The target is chimpanzee (Pan troglodytes) dynein light chain: CDRKAVIKYADMSEEMQQDSVECAAQALEKYNIEDTAAHIKKEFDKKYNPTWSCVVRRNFGSYLTHETKHFIYFYLGQVAILLFKSS

The starting binder is a nanobody, numbered sequentially along its chain: QVQLVETGGGLVQAGGSLRLSCVASGGTDRIIPMGWFRQAPGKERDFVAGIFLPIAHTYYQDSVKGRFTISRDNAKNTVYLQMNSLKPEDTAVYYCKAPVEYSDDSPDTYDVWGRGTLVTVSS

Computed backbone of the complex, before any changes:
């Protein structure tokens, strides 16, 4: 599936940003929205250590977090994805 | 339609403090980051500080880091800029800005600016 990737806001290395986009693209080919978020978190916890949070689509809410060093907010087609490391 | 309104500007002596507020209204669920910019006479608008609202991640121009603090109150749709240890070179019109998403399913945005609030720092 050729979803157009648009990185909107990020504070992480370019390599990590590309991993985020690739991981999300692959997950969306296989899974529904809820399972996509869980898959991305699981892969990032493995590769970049816990603890990551992933929210797909809207309703991001207000997360109780102090300043984080790693986050990315991006679109794949019409799907918005927020991935961040909470600790 | 999203509107931003700044308050809190004024005249203050060097070394003093001011707190600016930016209140957002209309469609505020499509505001993801917000920021403060300033424009000194005869100069272009310069970035001052920004906040990525979902996780309150903050950014600062080097010249204000340690003196200015950006924060949010999501219940009031308000972003604050606390300005301490003010210097005459901080004198400017301060603007609040938000890139607002057109819809929930597109990355496209349009910029909304407030009208600005004047901060004058006397020596």
């Amino acid at each position: 599936c050729d979803r157009k990737a648009v990185i909107k806001y990020a504070d992480m290395s370019e390599e990590m940003q590309q991993d985020s986009v690739e991981c999300a693209a692959q997950a969306l080919e296989k899974y529904n929205i809820e399972d996509t978020a869980a898959h991305i978190k699981k892969e990032f916890d493995k590769k970049y250590n816990p603890t990551w949070s992933c929210v797909v689509r809207r309703n991001f809410g207000s997360y109780l977090t102090h300043e984080t060093k790693h986050f990315i907010y991006f679109y794949l087609g019409q799907v918005a994805i927020l991935l961040f490391k909470s600790s | 339609q999203v509107q931003l309104v700044e308050t809190g500007g004024g005249l203050v002596q060097a070394g003093g403090s001011l707190r600016l507020s930016c209140v957002a209204s209309g469609g505020t669920d499509r505001i993801i980051p917000m920021g403060w910019f300033r424009q000194a006479p005869g100069k272009e608008r310069d970035f001052v500080a920004g906040i990525f609202l979902p996780i309150a991640h903050t950014y600062y121009q080097d010249s204000v880091k340690g003196r200015f603090t950006i924060s949010r109150d999501n219940a009031k749709n308000t972003v604050y800029l606390q300005m301490n240890s003010l210097k005459p070179e901080d004198t400017a019109v301060y603007y609040c800005k938000a890139p607002v998403e057109y819809s929930d399913d597109s990355p496209d945005t349009y910029d909304v600016w407030g009208r600005g609030t004047l901060v004058t720092v006397s020596s």

None of these binders has been made or tested; structures and binding effects alike are predictions.

Step 1. Do isoleucine 32 to threonine, phenylalanine 52 to leucine, serine 103 to leucine and serine 106 to threonine together improve or worsen binding?

Result: They greatly worsen predicted binding, and no reliable pose emerges. Binder Ile32 (CDR1) and Phe52 (CDR2) lie against target Tyr9 and Tyr73, so smaller replacements may loosen that packing, though no substitution is isolated.

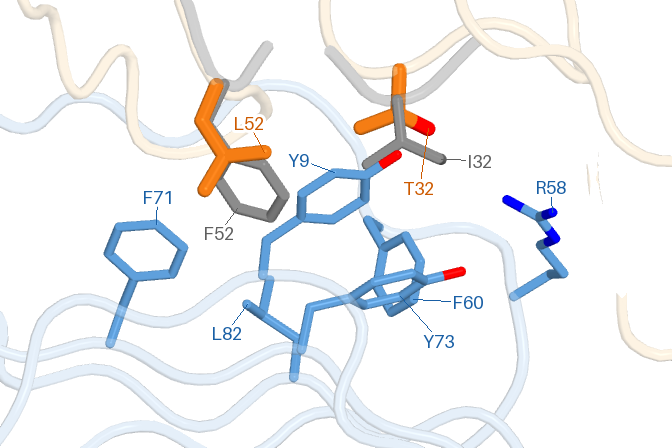
Phenylalanine 52 to leucine and isoleucine 32 to threonine are overlaid on the earlier pose, with old side chains gray, new ones orange and target residues, including Tyr9, Phe71 and Tyr73, blue. Throughout, dashed lines are the polar contacts of just the one model drawn; the description keeps to bonds found in a majority of the models.

Step 2. What follows from proline 33 to tryptophan, alanine 56 to aspartate and threonine 109 to aspartate?

Result: Probably stronger engagement, making this the running best. Binder Trp33 keeps proline's contact with target Tyr9, and Asp109 in CDR3 forms a salt bridge to target Lys8, which threonine only grazed. Position 56 makes no lasting contact. The charge pair may help offset two lost framework hydrogen bonds to target Ser62.

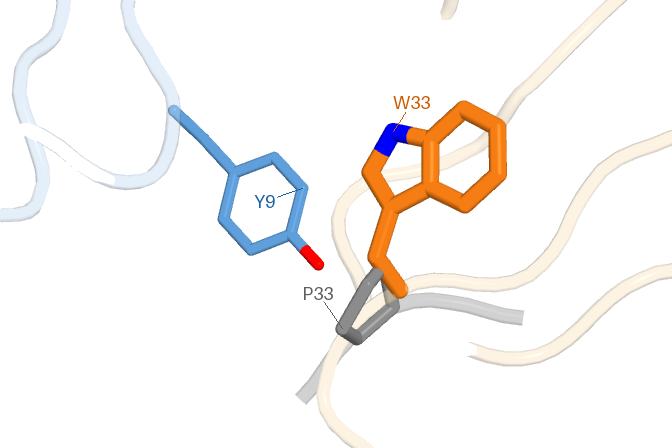
Proline 33 to tryptophan is shown beside target Tyr9.

Step 3. Which binds more strongly, proline 99 to serine or the running best?

Result: The running best, by a wide predicted margin. The variant has no dependable pose. Binder Pro99 only brushes target Tyr9, so its rigid ring may matter more for shaping CDR3.

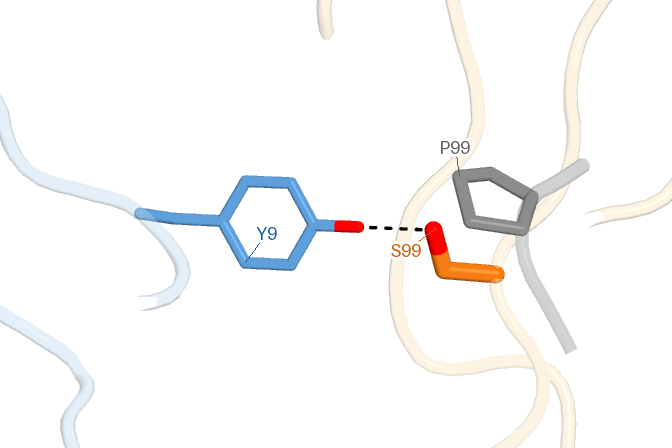
Proline 99 to serine is shown beside target Tyr9.

Step 4. If only improvements are kept, does combining tryptophan 33 to arginine, proline 99 to aspartate and aspartate 109 to tyrosine qualify?

Result: It doesn't; predicted binding falls sharply, with no convincing pose. The binder gives up an aromatic ring against target Tyr9 and an acid paired with target Lys8, and either loss could contribute.

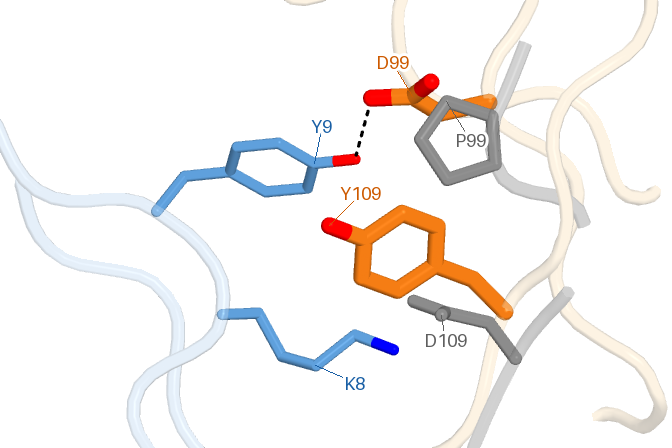
Aspartate 109 to tyrosine and proline 99 to aspartate appear with target Lys8 and Tyr9.

Step 5. Are histidine 57 to lysine, tyrosine 59 to isoleucine and serine 103 to phenylalanine jointly enhancing, neutral or detrimental?

Result: Strongly detrimental in the prediction, leaving the pose uncertain. Binder His57 hydrogen-bonds to target Asp11 and, like binder Tyr59, rests on target Phe71. Their flat rings may suit that surface better than the replacements.

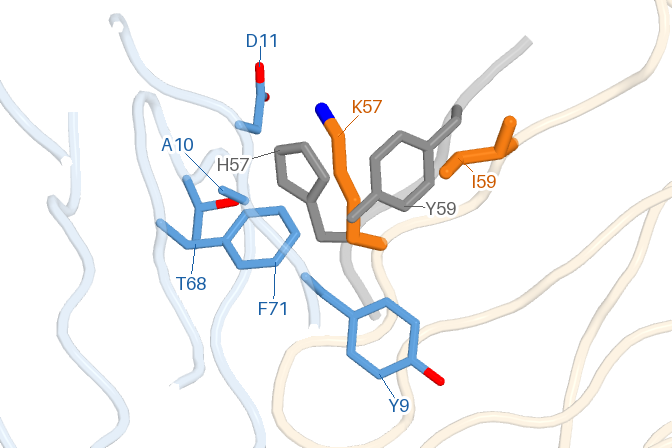
Histidine 57 to lysine and tyrosine 59 to isoleucine appear near target Asp11 and Phe71.

Step 6. Does the proline 107 to leucine variant lose affinity?

Result: Yes, predicted affinity drops. Binder Pro107 touches target Val6 and Tyr75 and makes a backbone hydrogen bond to Lys8. Leucine sits against target Lys4 and Val6 instead, while binder Ser106 takes over the Lys8 bond and loses its own to Tyr75. CDR3 seems to slip into a poorer fit.

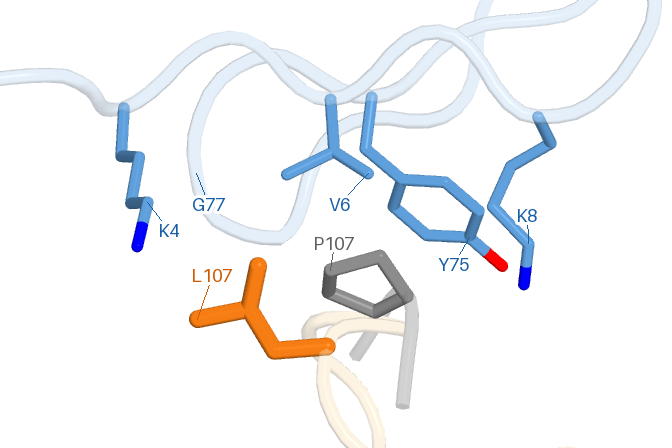
Proline 107 to leucine is shown with target Lys4, Val6, Lys8 and Tyr75.

Step 7. Does phenylalanine 52 to methionine improve or worsen binding?

Result: It greatly worsens predicted binding, and the pose becomes unreliable. Binder Phe52 nestles among target Tyr9, Phe71, Tyr73 and Leu82. With the loops arranged this way, flexible methionine may be a poor stand-in for the ring.

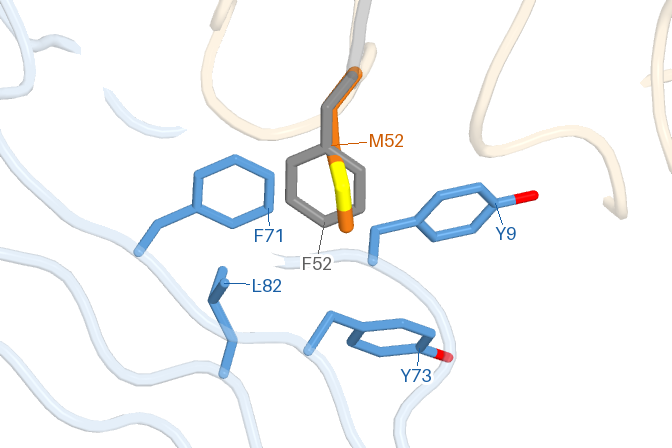
Phenylalanine 52 to methionine is overlaid on the earlier pose amid target Tyr9, Phe71, Tyr73 and Leu82.

Step 8. What do proline 54 to histidine, histidine 57 to lysine and glutamate 101 to methionine mean for engagement?

Result: Probably much weaker engagement, with no credible pose. Methionine cannot reproduce binder Glu101's salt bridge to target Lys8 or its hydrogen bonds to Tyr73 and Tyr75. The other substitutions may disturb CDR2, where Pro54 bonds backbone to backbone with target Tyr63.

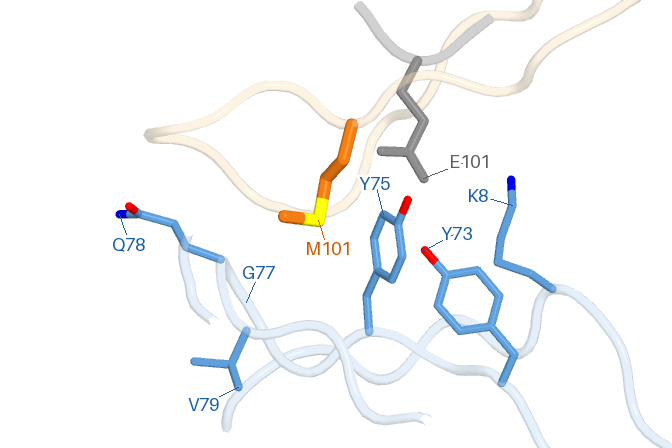
Glutamate 101 to methionine is shown with target Lys8, Tyr73 and Tyr75.

Step 9. How does combining isoleucine 55 to tyrosine, aspartate 104 to glutamate and proline 107 to alanine rank against the running best?

Result: The running best appears far stronger, and the variant cannot be placed reliably. Binder Ile55 fits among target Tyr63, Thr68, Phe71 and Phe84, where tyrosine may be too bulky. Lengthening the acid paired with target Arg58, or removing proline, could also contribute.

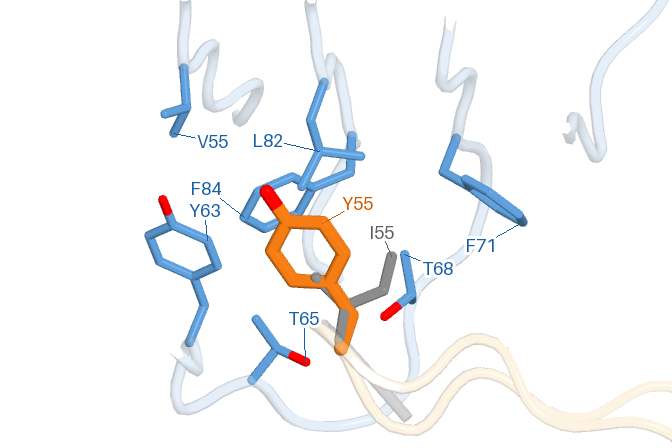
Isoleucine 55 to tyrosine is overlaid on the earlier pose near target Tyr63, Thr68, Phe71 and Phe84.

Step 10. Do tryptophan 33 to proline, aspartate 56 to alanine, proline 99 to aspartate and aspartate 109 to threonine qualify as an improvement?

Result: They don't; predicted binding goes down. Binder Asp99 gains a hydrogen bond to target Tyr9, but the other substitutions undo step 2, removing position 109's salt bridge to target Lys8. The new bond apparently cannot compensate.

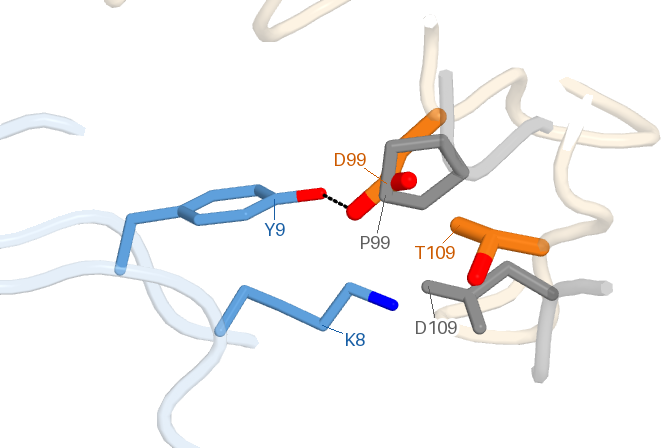
Aspartate 109 to threonine and proline 99 to aspartate appear with target Lys8 and Tyr9.

Step 11. How would you classify phenylalanine 52 to methionine, proline 99 to serine, glutamate 101 to glutamine and proline 107 to leucine together?

Result: Enhancing, by prediction, and this becomes the running best. The pose shifts. Binder Met52 keeps target Phe71, Tyr73 and Leu82 but leaves Tyr9, to which binder Ser99 now hydrogen-bonds. Binder Gln101 abandons glutamate's polar contacts and grazes target Phe60, Leu107 moves to target Gln78, and His57 gains target Thr68 and Lys69. Three of these substitutions lost ground alone, so their value seems to depend on the rearrangement.

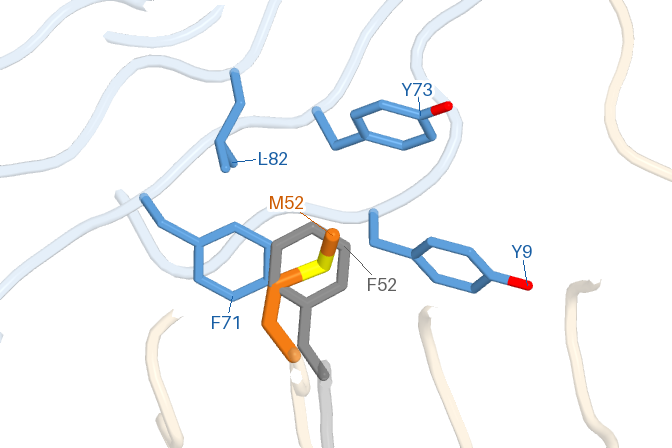
Phenylalanine 52 to methionine is shown with target Tyr9, Phe71, Tyr73 and Leu82.

Step 12. Is affinity lost with proline 54 to leucine, tyrosine 59 to leucine and serine 99 to tyrosine?

Result: Yes, heavily in the prediction, and no pose is trustworthy. Binder Pro54 lies against target Phe60 and Tyr63, and Tyr59 against target Asp11 and Phe71. Leucines may fit less snugly, while tyrosine at 99 may crowd target Tyr9.

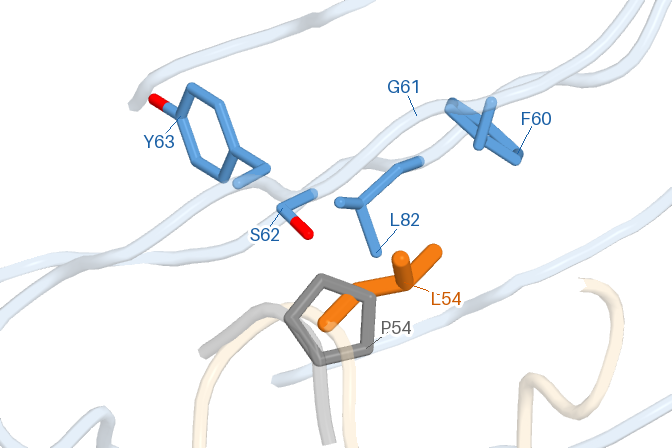
Proline 54 to leucine is shown near target Phe60 and Tyr63.

Step 13. Do tyrosine 59 to lysine, serine 99 to tryptophan and aspartate 109 to tyrosine improve or worsen binding?

Result: They greatly worsen predicted binding, leaving the pose unresolved. In the shifted running best, binder Asp109 hydrogen-bonds to target Tyr73 and Tyr75. Large rings may fit poorly there and at 99, and lysine removes the binder's ring from target Phe71.

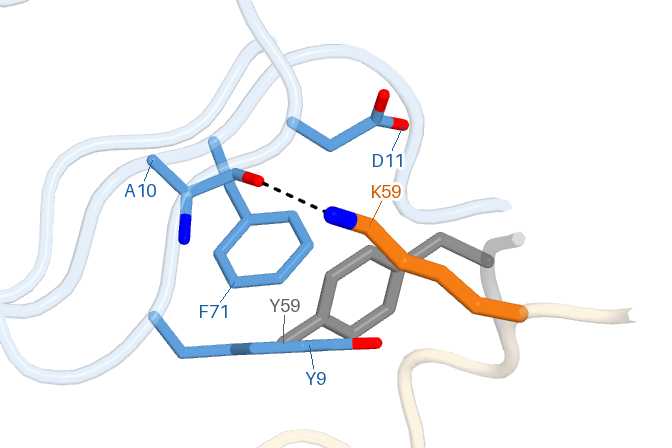
Tyrosine 59 to lysine is shown near target Asp11 and Phe71.

Step 14. What is the consequence of tyrosine 102 to glycine?

Result: Probably stronger engagement, so it joins the running best. Neither residue holds a contact with the target, suggesting that glycine helps indirectly by letting CDR3 relax. Binder Ile32 gains target Phe60, although Asp109 loses its bond to target Tyr73 and Lys97 approaches the like-charged target Lys8.

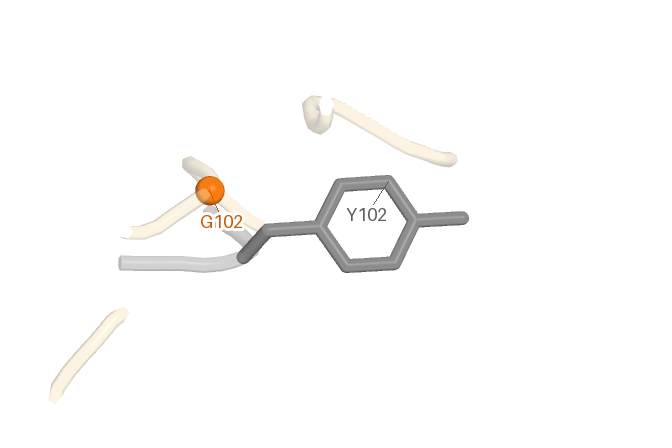
Tyrosine 102 to glycine is shown, with no target residue close enough to draw.

Step 15. Which binds more strongly, aspartate 109 to threonine or the running best?

Result: The running best is predicted to be far stronger; the variant finds no clear pose. Binder Asp109 rests on target Tyr75 and hydrogen-bonds to it. Threonine, tolerated in the original pose, may lack the reach needed here.

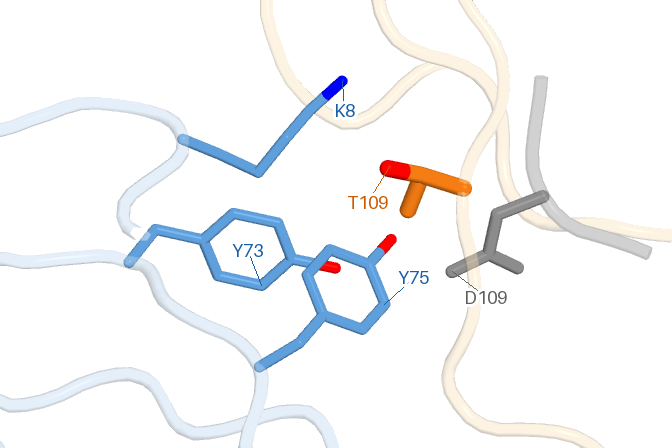
Aspartate 109 to threonine is overlaid on the earlier pose near target Lys8, Tyr73 and Tyr75.

Step 16. Do tryptophan 33 to proline, methionine 52 to phenylalanine, leucine 107 to proline and aspartate 109 to threonine earn a place?

Result: They don't; predicted binding plunges, with no settled pose. All four restore starting residues, which may no longer suit the rearranged loops. Threonine 109 was damaging alone, so the others' effects remain unclear.

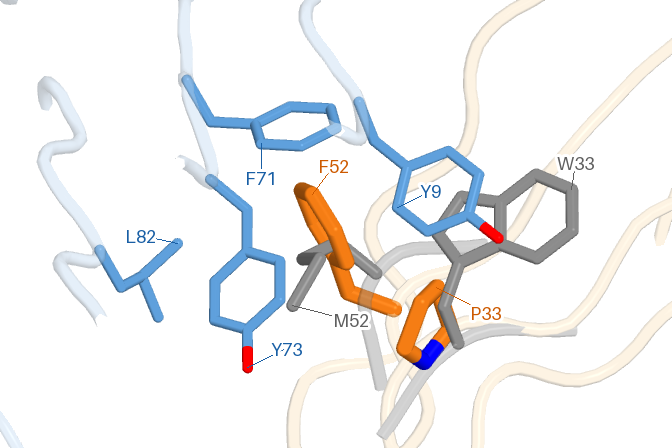
Methionine 52 to phenylalanine and tryptophan 33 to proline are overlaid on the earlier pose near target Tyr9, Phe71, Tyr73 and Leu82.

Step 17. Are arginine 30 to serine, serine 99 to aspartate and aspartate 109 to histidine jointly enhancing, neutral or detrimental?

Result: Detrimental, by prediction. Binder His109 retains target Tyr75, Asp99 retains target Tyr9, and position 30 stays clear of the interface. Asp99 also forms a salt bridge to target Lys8, but binder Asp111 loses its own. The contacts do not clearly explain the decline.

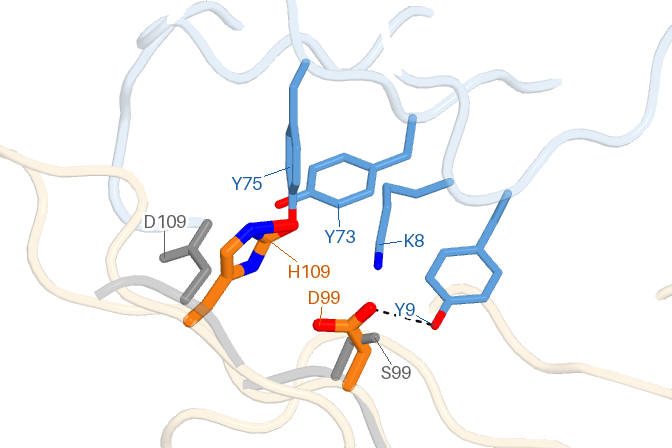
Aspartate 109 to histidine and serine 99 to aspartate appear with target Lys8, Tyr9, Tyr73 and Tyr75.

The overall best comes from step 14, carries the substitutions of steps 2 and 11 too, and is predicted to bind far better than the start: QVQLVETGGGLVQAGGSLRLSCVASGGTDRIIWMGWFRQAPGKERDFVAGIMLPIDHTYYQDSVKGRFTISRDNAKNTVYLQMNSLKPEDTAVYYCKASVQGSDDSLDDYDVWGRGTLVTVSS

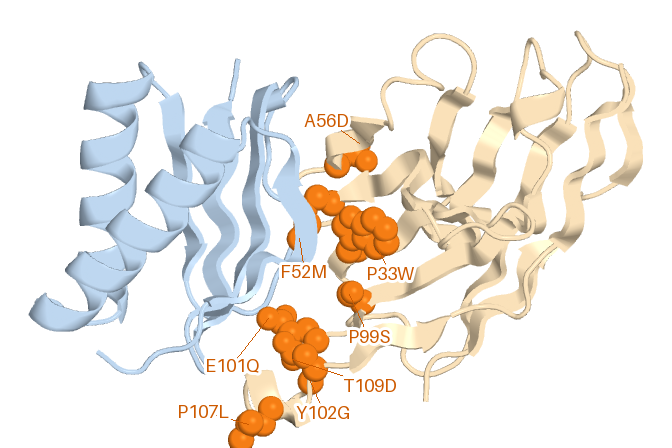
The final complex shows the target in pale blue, the binder in pale orange and side chains differing from the start as orange spheres.

What does this target want from a binder? The predictions favor hydrophobic cover for its aromatic-rich surface: binder Met52 against target Phe71, Tyr73 and Leu82, compact Pro54 and Ile55 against Tyr63, and Ile32 against Phe60 and Tyr73. They also favor rings on the binder, with Trp33 on target Tyr9, and His57 and Tyr59 by target Asp11 and Phe71.

In CDR3, they favor small hydrogen-bonding side chains, Ser99 for target Tyr9 and Asp109 for target Tyr75, along with Asp111 opposite target Lys8, Leu107 against target Gln78 and glycine at 102. They disfavor threonine at 109 in the final pose and, less certainly because these came in combinations, bulky rings at 55 or 99 and lysine at 57 or 59. Positions 52, 99 and 107 are best judged together, since substitutions that score poorly alone can suit a shifted pose.